# Shaping a minibinder against a Streptomyces acyl carrier protein

The most distinctive residue of this site is a serine at the start of a helix, in the Asp-Ser motif where acyl carrier proteins normally attach their phosphopantetheine arm. Our target is one from Streptomyces, and our binder is a helical protein of 94 residues.

Target: MSEPTPPSAPDADALLALVLATAGEVFGHQVVATDDFFALGGDSVAAVELATSLEERLDLDVDSRLIFSTDSIGDLAHHLLRAAGETATTADRGPAVGEDR

Starting binder: PSERERRRREKLIELFEEEIVPGYKILLLEAAGEEPSEELKRKAEELYRLKEIDFMLREVDSIIDYFRRSPEDEELVRKAEEVRRKLEELRAAQ

Computed backbone of the complex, before any changes:
């Protein structure tokens, strides 16, 4: 039985499935991890729709340029997984307020 | 007018100004036989990979269609329509 995960950081399989489903909503058809955003016919409006939907669903800032810069939708999900892990880790380990002067 | 709509609008404006406008300038320079600076190429890196005139026209048309529904965006629409007009001139010259 694995350790509980932070509530704000979904696991890798769940994140990938969410990203693929969200992209499928934007493009109007099934999207798989190896699909390239541009090959799907992605444009500025599609990238913004995808980024905005992902921000809401993941509670993360998603830069539309990230969507353009990744090689595939699966690669996008991988970047978002790392960002979610960093957010949860940072919130847990916040630095102590400095005592020295 | 939800927070989602406001954020979507902000992201589209940013893409237009930071990717589409620089990509358009690259196309103008290339049509004049000039090489764009590395800084200009870097600013438009994502859209620069898809800088063919037909793709840029599609991008600009999408921006115009999105913002034309709001009278508050008249200045942005006029700028995008000018970019579109210049892209059409470049396409006709090919």
């Amino acid at each position: 039985m694995s350790e509980p995960t932070p509530p704000s950081a979904p696991d890798a399989d769940a994140l990938l499935a969410l990203v693929l489903a969200t992209a499928g909503e934007v493009f109007g058809h099934q999207v798989v991890a190896t699909d390239d955003f541009f090959a799907l016919g992605g444009d500025s409006v599609a990238a913004v729709e995808l980024a905005t939907s992902l921000e809401e669903r993941l509670d993360l800032d998603v830069d539309s340029r990230l969507i353009f810069s990744t090689d595939s939708i699966g690669d996008l999900a991988h970047h978002l997984l790392r960002a979610a892990g960093e957010t949860a880790t940072t919130a847990d380990r916040g630095p102590a307020v400095g005592e020295d002067r | 007018p939800s927070e989602r709509e406001r954020r979507r609008r902000e992201k589209l404006i940013e893409l237009f100004e930071e990717e589409i406008v620089p990509g358009y300038k690259i196309l103008l320079l290339e049509a004049a036989g000039e090489e764009p600076s590395e800084e200009l190429k870097r600013k438009a890196e994502e859209l620069y990979r898809l800088k063919e005139i037909d793709f840029m026209l599609r991008e600009v048309d999408s921006i115009i269609d999105y913002f034309r529904r709001s009278p508050e965006d008249e200045e942005l629409v006029r700028k995008a329509e000018e970019v579109r007009r210049k892209l059409e001139e470049l396409r006709a010259a090919q």

On the target, that serine is S44. Around it lie nonpolar F38, V45, V48 and F68, acidic D43, E49, E55 and E56, and basic R65.

Every structure and every effect on binding here is computed, not measured. Each round makes swaps in the baseline, the best binder so far, and is compared with it.

## Round 1: E59D

What happens when a glutamate in binder helix 3 loses one methylene?

Prediction: E59D is strongly advantageous and becomes the baseline. Both residues hydrogen-bond to the side chain and backbone of target S44, although D59 also sits near the like charge of target D43. The shorter carboxylate may suit the start of that helix, where backbone NH groups are exposed. New salt bridges, from binder E18 to target R65 and binder R49 to target D36, may contribute.

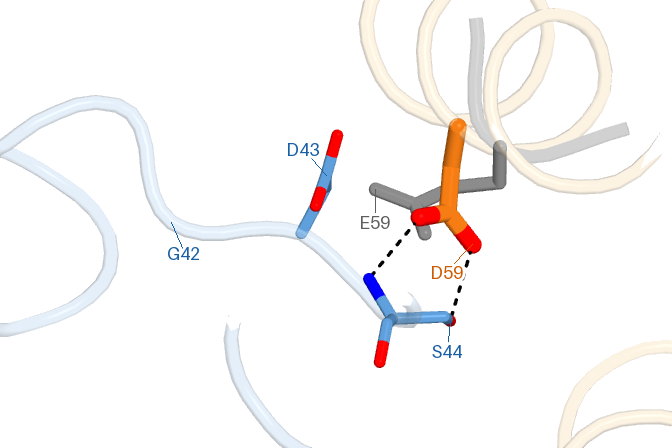
E59D beside target G42, D43 and S44, with the old side chain gray, the new one orange and target residues blue. These views use one predicted model apiece and draw its polar contacts as dashes; the text follows the consensus of the predictions, so the two can differ.

## Round 2: D59G

And if that position has no side chain at all?

Prediction: D59G scores far below the baseline and is dropped. Glycine makes a backbone hydrogen bond to target S44, but aspartate's side-chain bonds and packing vanish, as do salt bridges from binder E14 and E18 to target R65. The side chain seems to anchor the binder.

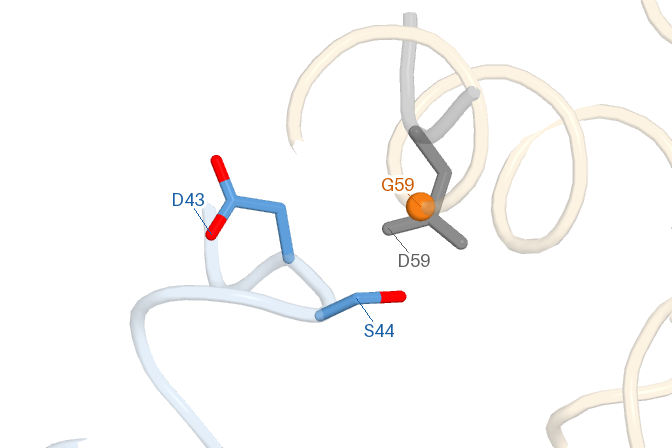
D59G beside target D43 and S44.

## Round 3: K43R

Does it matter which basic residue occupies position 43 in binder helix 2?

Prediction: K43R leaves the score about level, so lysine stays. Neither residue holds a steady contact with the target, which probably explains the indifference.

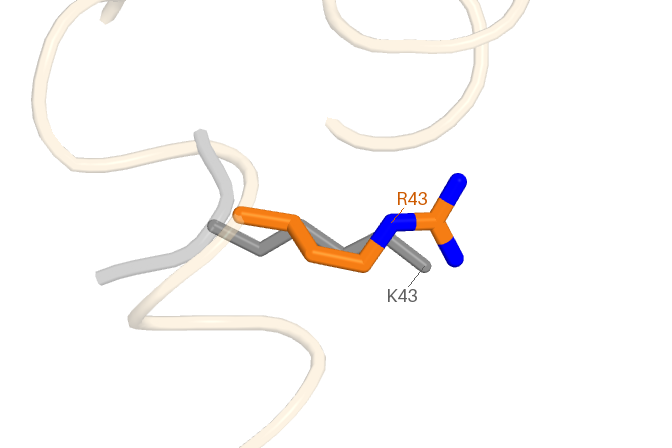
K43R, with no target residue near enough to draw.

## Round 4: L15N

What does a polar amide do in place of a leucine in binder helix 1?

Prediction: L15N is damaging and is discarded. Leucine rests against target S44, S64 and F68. Asparagine still touches F68 and hydrogen-bonds to S44, but loses S64, while binder L50 leaves target F38 and F68. The hydrogen bond apparently cannot repay the lost nonpolar packing.

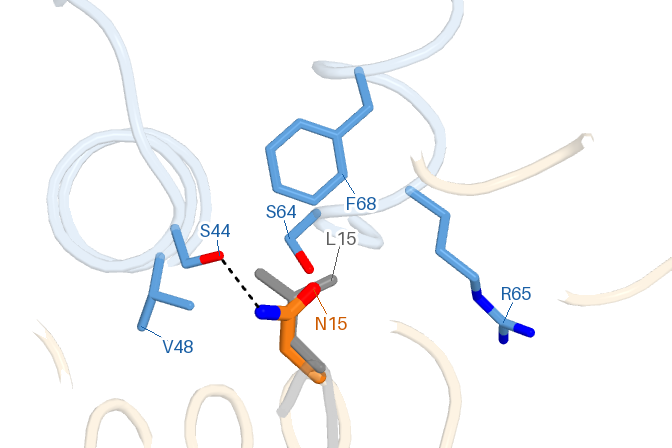
L15N among target S44, V48, S64, R65 and F68.

## Round 5: L12W

How does tryptophan fare one helical turn earlier?

Prediction: L12W scores below the baseline, so leucine remains. Both residues meet target S44, V45 and V48, but with tryptophan the pose shifts, and binder K11 and L50 lose contact with target V48 and F38, respectively. The rigid ring may be too bulky here.

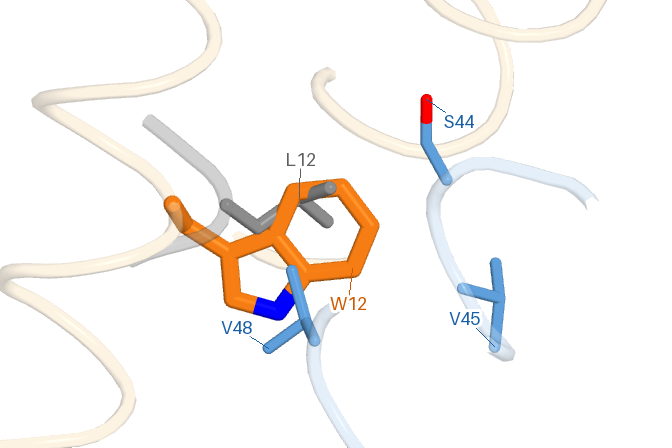
L12W against target S44, V45 and V48.

## Round 6: K11E

What follows from reversing a charge in binder helix 1?

Prediction: K11E is tolerated, with no gain, and is not kept. Lysine forms a salt bridge with target E55 and hydrogen-bonds to the backbone of V62. Glutamate gives up both and approaches acidic E55 and D63, though it still touches V48. These contacts do not explain the unchanged score.

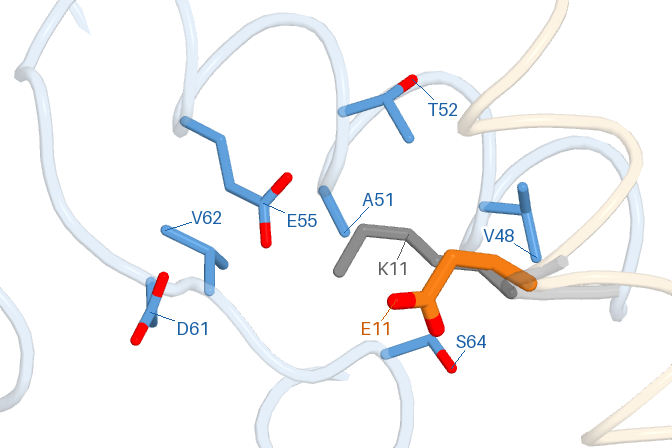
K11E near target V48, A51, T52, E55, D61, V62 and S64.

## Round 7: K11Q and D59S

Suppose two charged binder residues become neutral but stay polar?

Prediction: The pair is damaging, and the baseline stands. Q11 retains target V48 and the V62 backbone bond but loses the E55 salt bridge. S59 preserves the hydrogen bonds to target S44, without a charge. Since position 11 accepted charge reversal, losing aspartate is the likelier cause, but neither swap is tested alone.

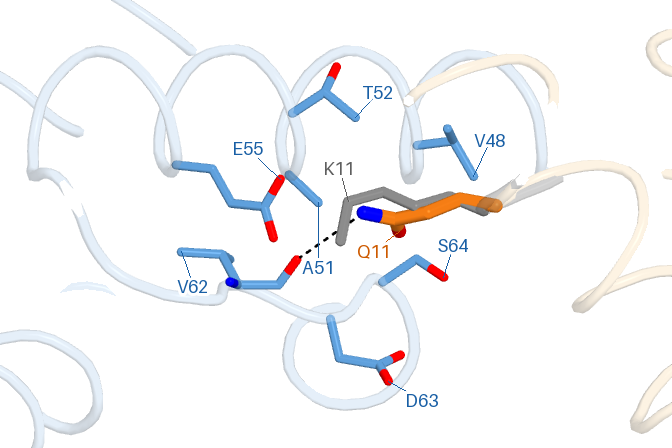
K11Q near target V48, A51, T52, E55, V62, D63 and S64.

## Round 8: F55D

What comes of trading an aromatic ring in binder helix 3 for an acid?

Prediction: F55D scores about the same and is set aside. Phenylalanine lies against target F38 and D43, whereas aspartate has no lasting partner. Binder E19 and Y48 newly reach target F68, perhaps offsetting the loss.

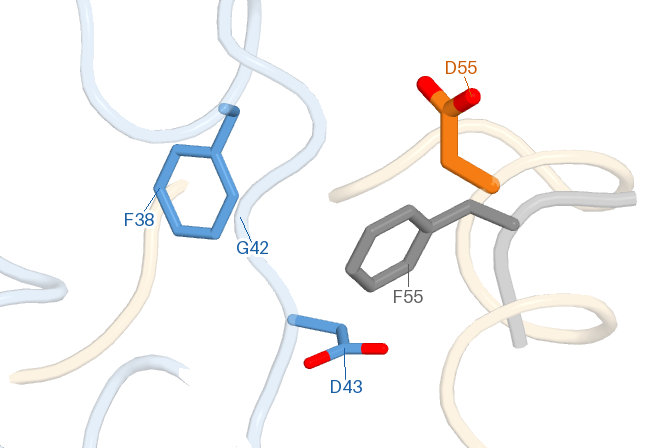
F55D near target F38, G42 and D43.

## Round 9: K11T and S62L

How do threonine in binder helix 1 and leucine in helix 3 fare together?

Prediction: They score far below the baseline and are rejected. The variant cannot be placed reliably on the target, so its contacts are unknown. The swaps remove lysine's salt bridge to target E55 and serine's hydrogen bond to target D43, but we cannot assign the blame to either.

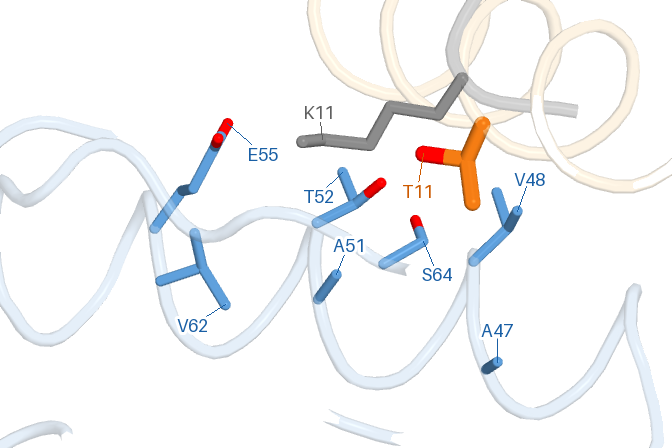
K11T, laid onto the baseline's pose, near target A47, V48, A51, T52, E55, V62 and S64.

## Round 10: E46A

What if a glutamate in binder helix 2 is trimmed to alanine?

Prediction: E46A is advantageous and joins the baseline. Glutamate only grazes target F68 and S69, while alanine settles against S69. Binder R49 also gains a salt bridge to target D71. A small, uncharged group plausibly lets this helix sit more snugly.

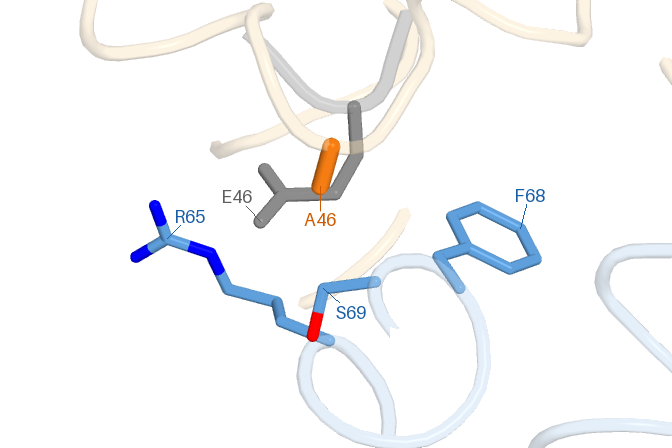
E46A beside target R65, F68 and S69.

## Round 11: L15G

Returning to binder position 15, what does glycine do?

Prediction: L15G is severely damaging, so leucine stays. Its contacts with target S44, S64, R65 and F68 all disappear, and glycine may also loosen the helix. Together with asparagine, this suggests a need for nonpolar bulk here.

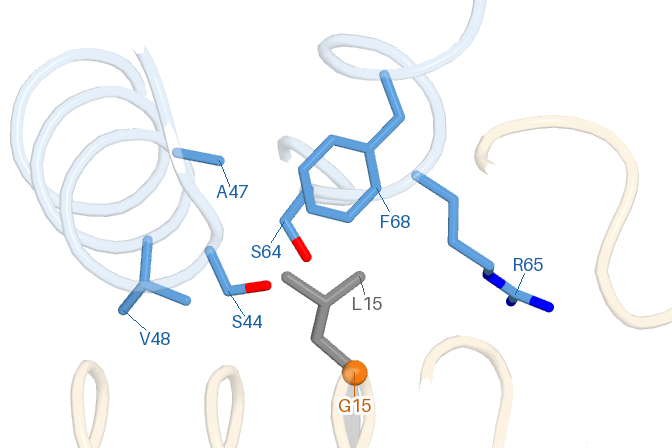
L15G among target S44, A47, V48, S64, R65 and F68.

## Round 12: R8Y

How does tyrosine compare with arginine early in binder helix 1?

Prediction: R8Y is tolerated but brings no benefit, and arginine is retained. Both lean on target V48 and E49, while only arginine forms a salt bridge with E49. That charge pair appears dispensable.

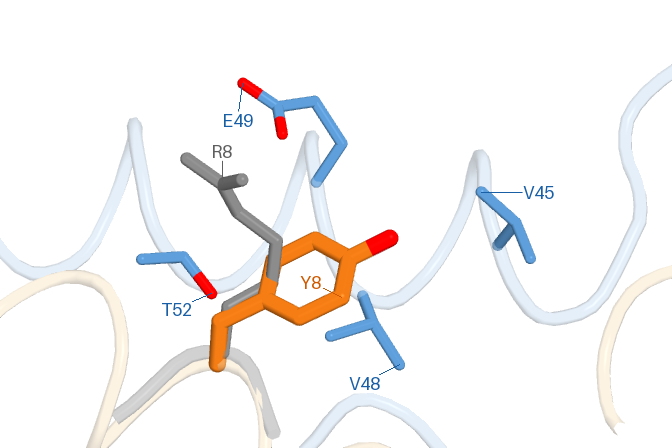
R8Y beside target V45, V48, E49 and T52.

## Round 13: L12M and E19L

What do methionine and leucine bring when they enter binder helix 1 together?

Prediction: The pair scores above the baseline, and both swaps are carried forward. M12 touches target V45 as well as the S44 and V48 that leucine reaches in this baseline. L19 gives up glutamate's salt bridge to target R65, but still lies along that residue and adds F68. Flexible methionine may fit where tryptophan is too bulky, and leucine suits an aromatic neighbor, but their shares cannot be separated.

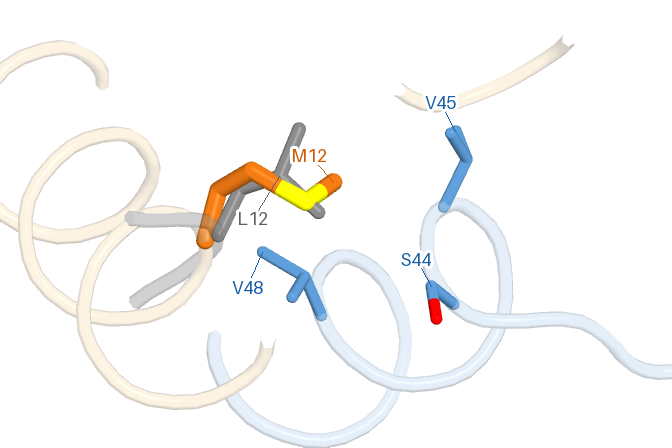
L12M against target S44, V45 and V48.

## Round 14: I20V

Does shortening the binder's next residue change anything?

Prediction: I20V is neutral and is not adopted. Isoleucine and valine both merely brush target S44, so the missing carbon probably has little to do at the interface.

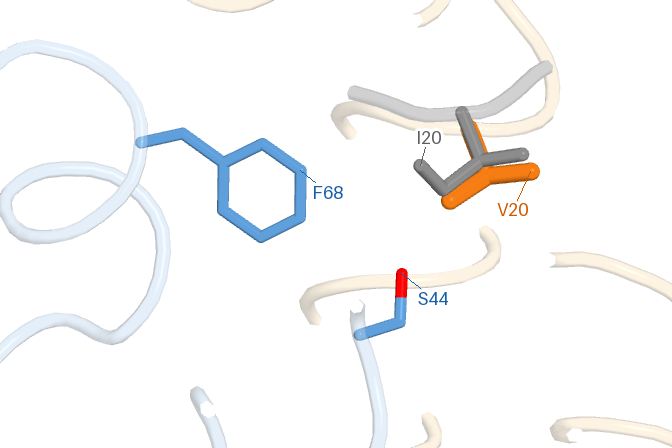
I20V near target S44 and F68.

## Round 15: A44G

What is a methyl group worth at position 44 of binder helix 2?

Prediction: A44G scores level with the baseline, which keeps alanine. Neither residue engages the target steadily, and a new contact between binder I20 and target F68 brings no evident gain.

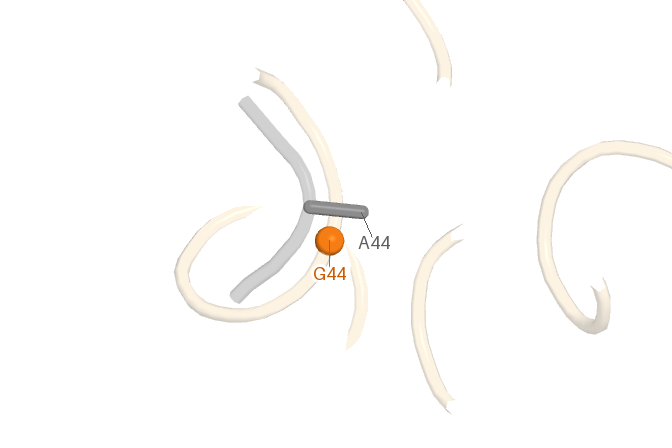
A44G, with no target residue near enough to draw.

## Round 16: L47Y

How does an aromatic ring compare with leucine in that same helix?

Prediction: L47Y is tolerated without improvement, so leucine remains. Each rests against target F68, which seems to accept either an aliphatic or an aromatic partner from here.

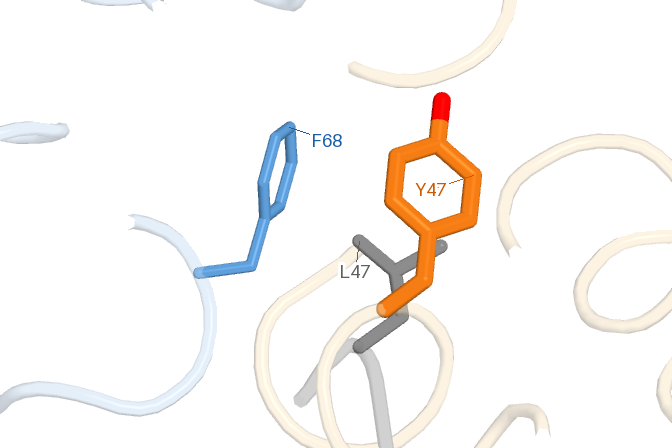
L47Y against target F68.

## Round 17: I20F

What about a larger residue at binder position 20?

Prediction: I20F makes no clear difference and is left out. Isoleucine's faint touch on target S44 gives way to no steady contact. As with valine, the result suggests a peripheral position.

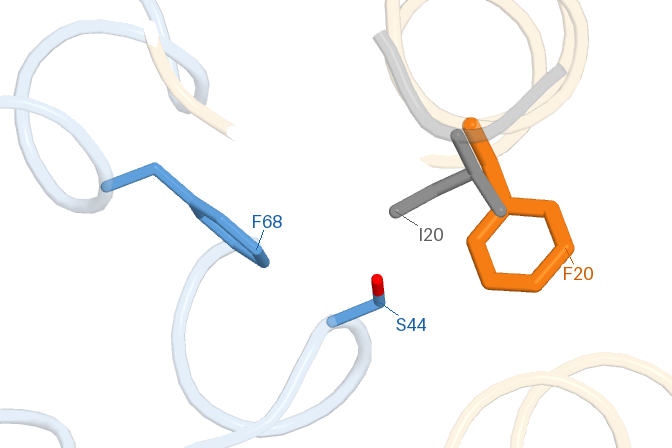
I20F near target S44 and F68.

## Round 18: Y66F and D73L

What happens when binder helix 3 loses a hydroxyl and a loop loses a charge?

Prediction: Together the swaps are neutral, and neither is kept. Y66 only skims target V45, and F66 has no steady partner. Position 73 makes no lasting contact as either residue, so little seems to be at stake.

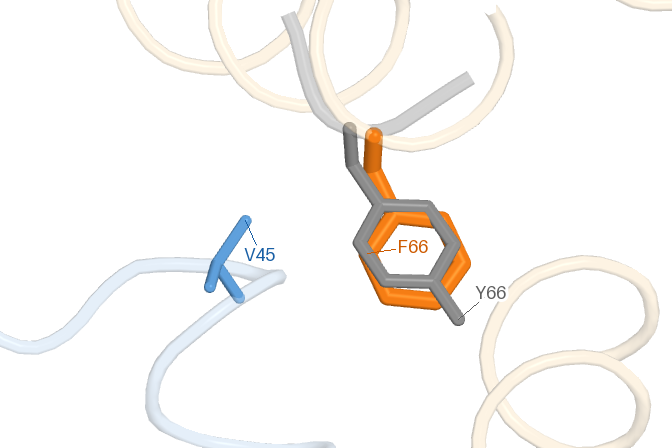
Y66F near target V45.

## What this target wants

The best design comes from round 13. It carries L12M, E19L, E46A and E59D, scores far above the start, and has a confidently modelled interface.

Final binder: PSERERRRREKMIELFEELIVPGYKILLLEAAGEEPSEELKRKAEALYRLKEIDFMLRDVDSIIDYFRRSPEDEELVRKAEEVRRKLEELRAAQ

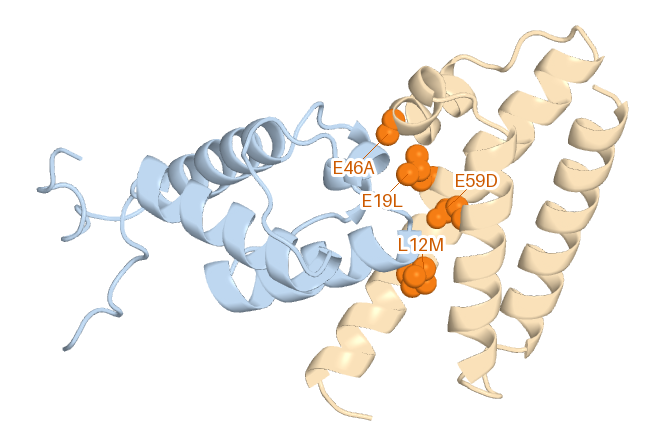
The final complex, with the target pale blue, the binder pale orange and side chains that differ from the start as orange spheres.

The predictions favor a short carboxylate at binder position 59, hydrogen-bonded to target S44. They also favor a nonpolar strip along helix 1: L15 between target S44 and F68, flanked by M12 on V45 and V48 and L19 on R65 and F68, the latter two supported only as a pair. At binder position 46, small alanine is preferred over glutamate against target F68 and S69.

Binder R4, R7, R8 and K11 meet the target's acids, although the charges at 8 and 11 can each be replaced at little predicted cost. Positions 20, 43, 44, 47 and 55 tolerate the swaps tried.

The predictions argue against glycine at 15 or 59, asparagine at 15, tryptophan at 12, and the pairs K11Q with D59S and K11T with S62L.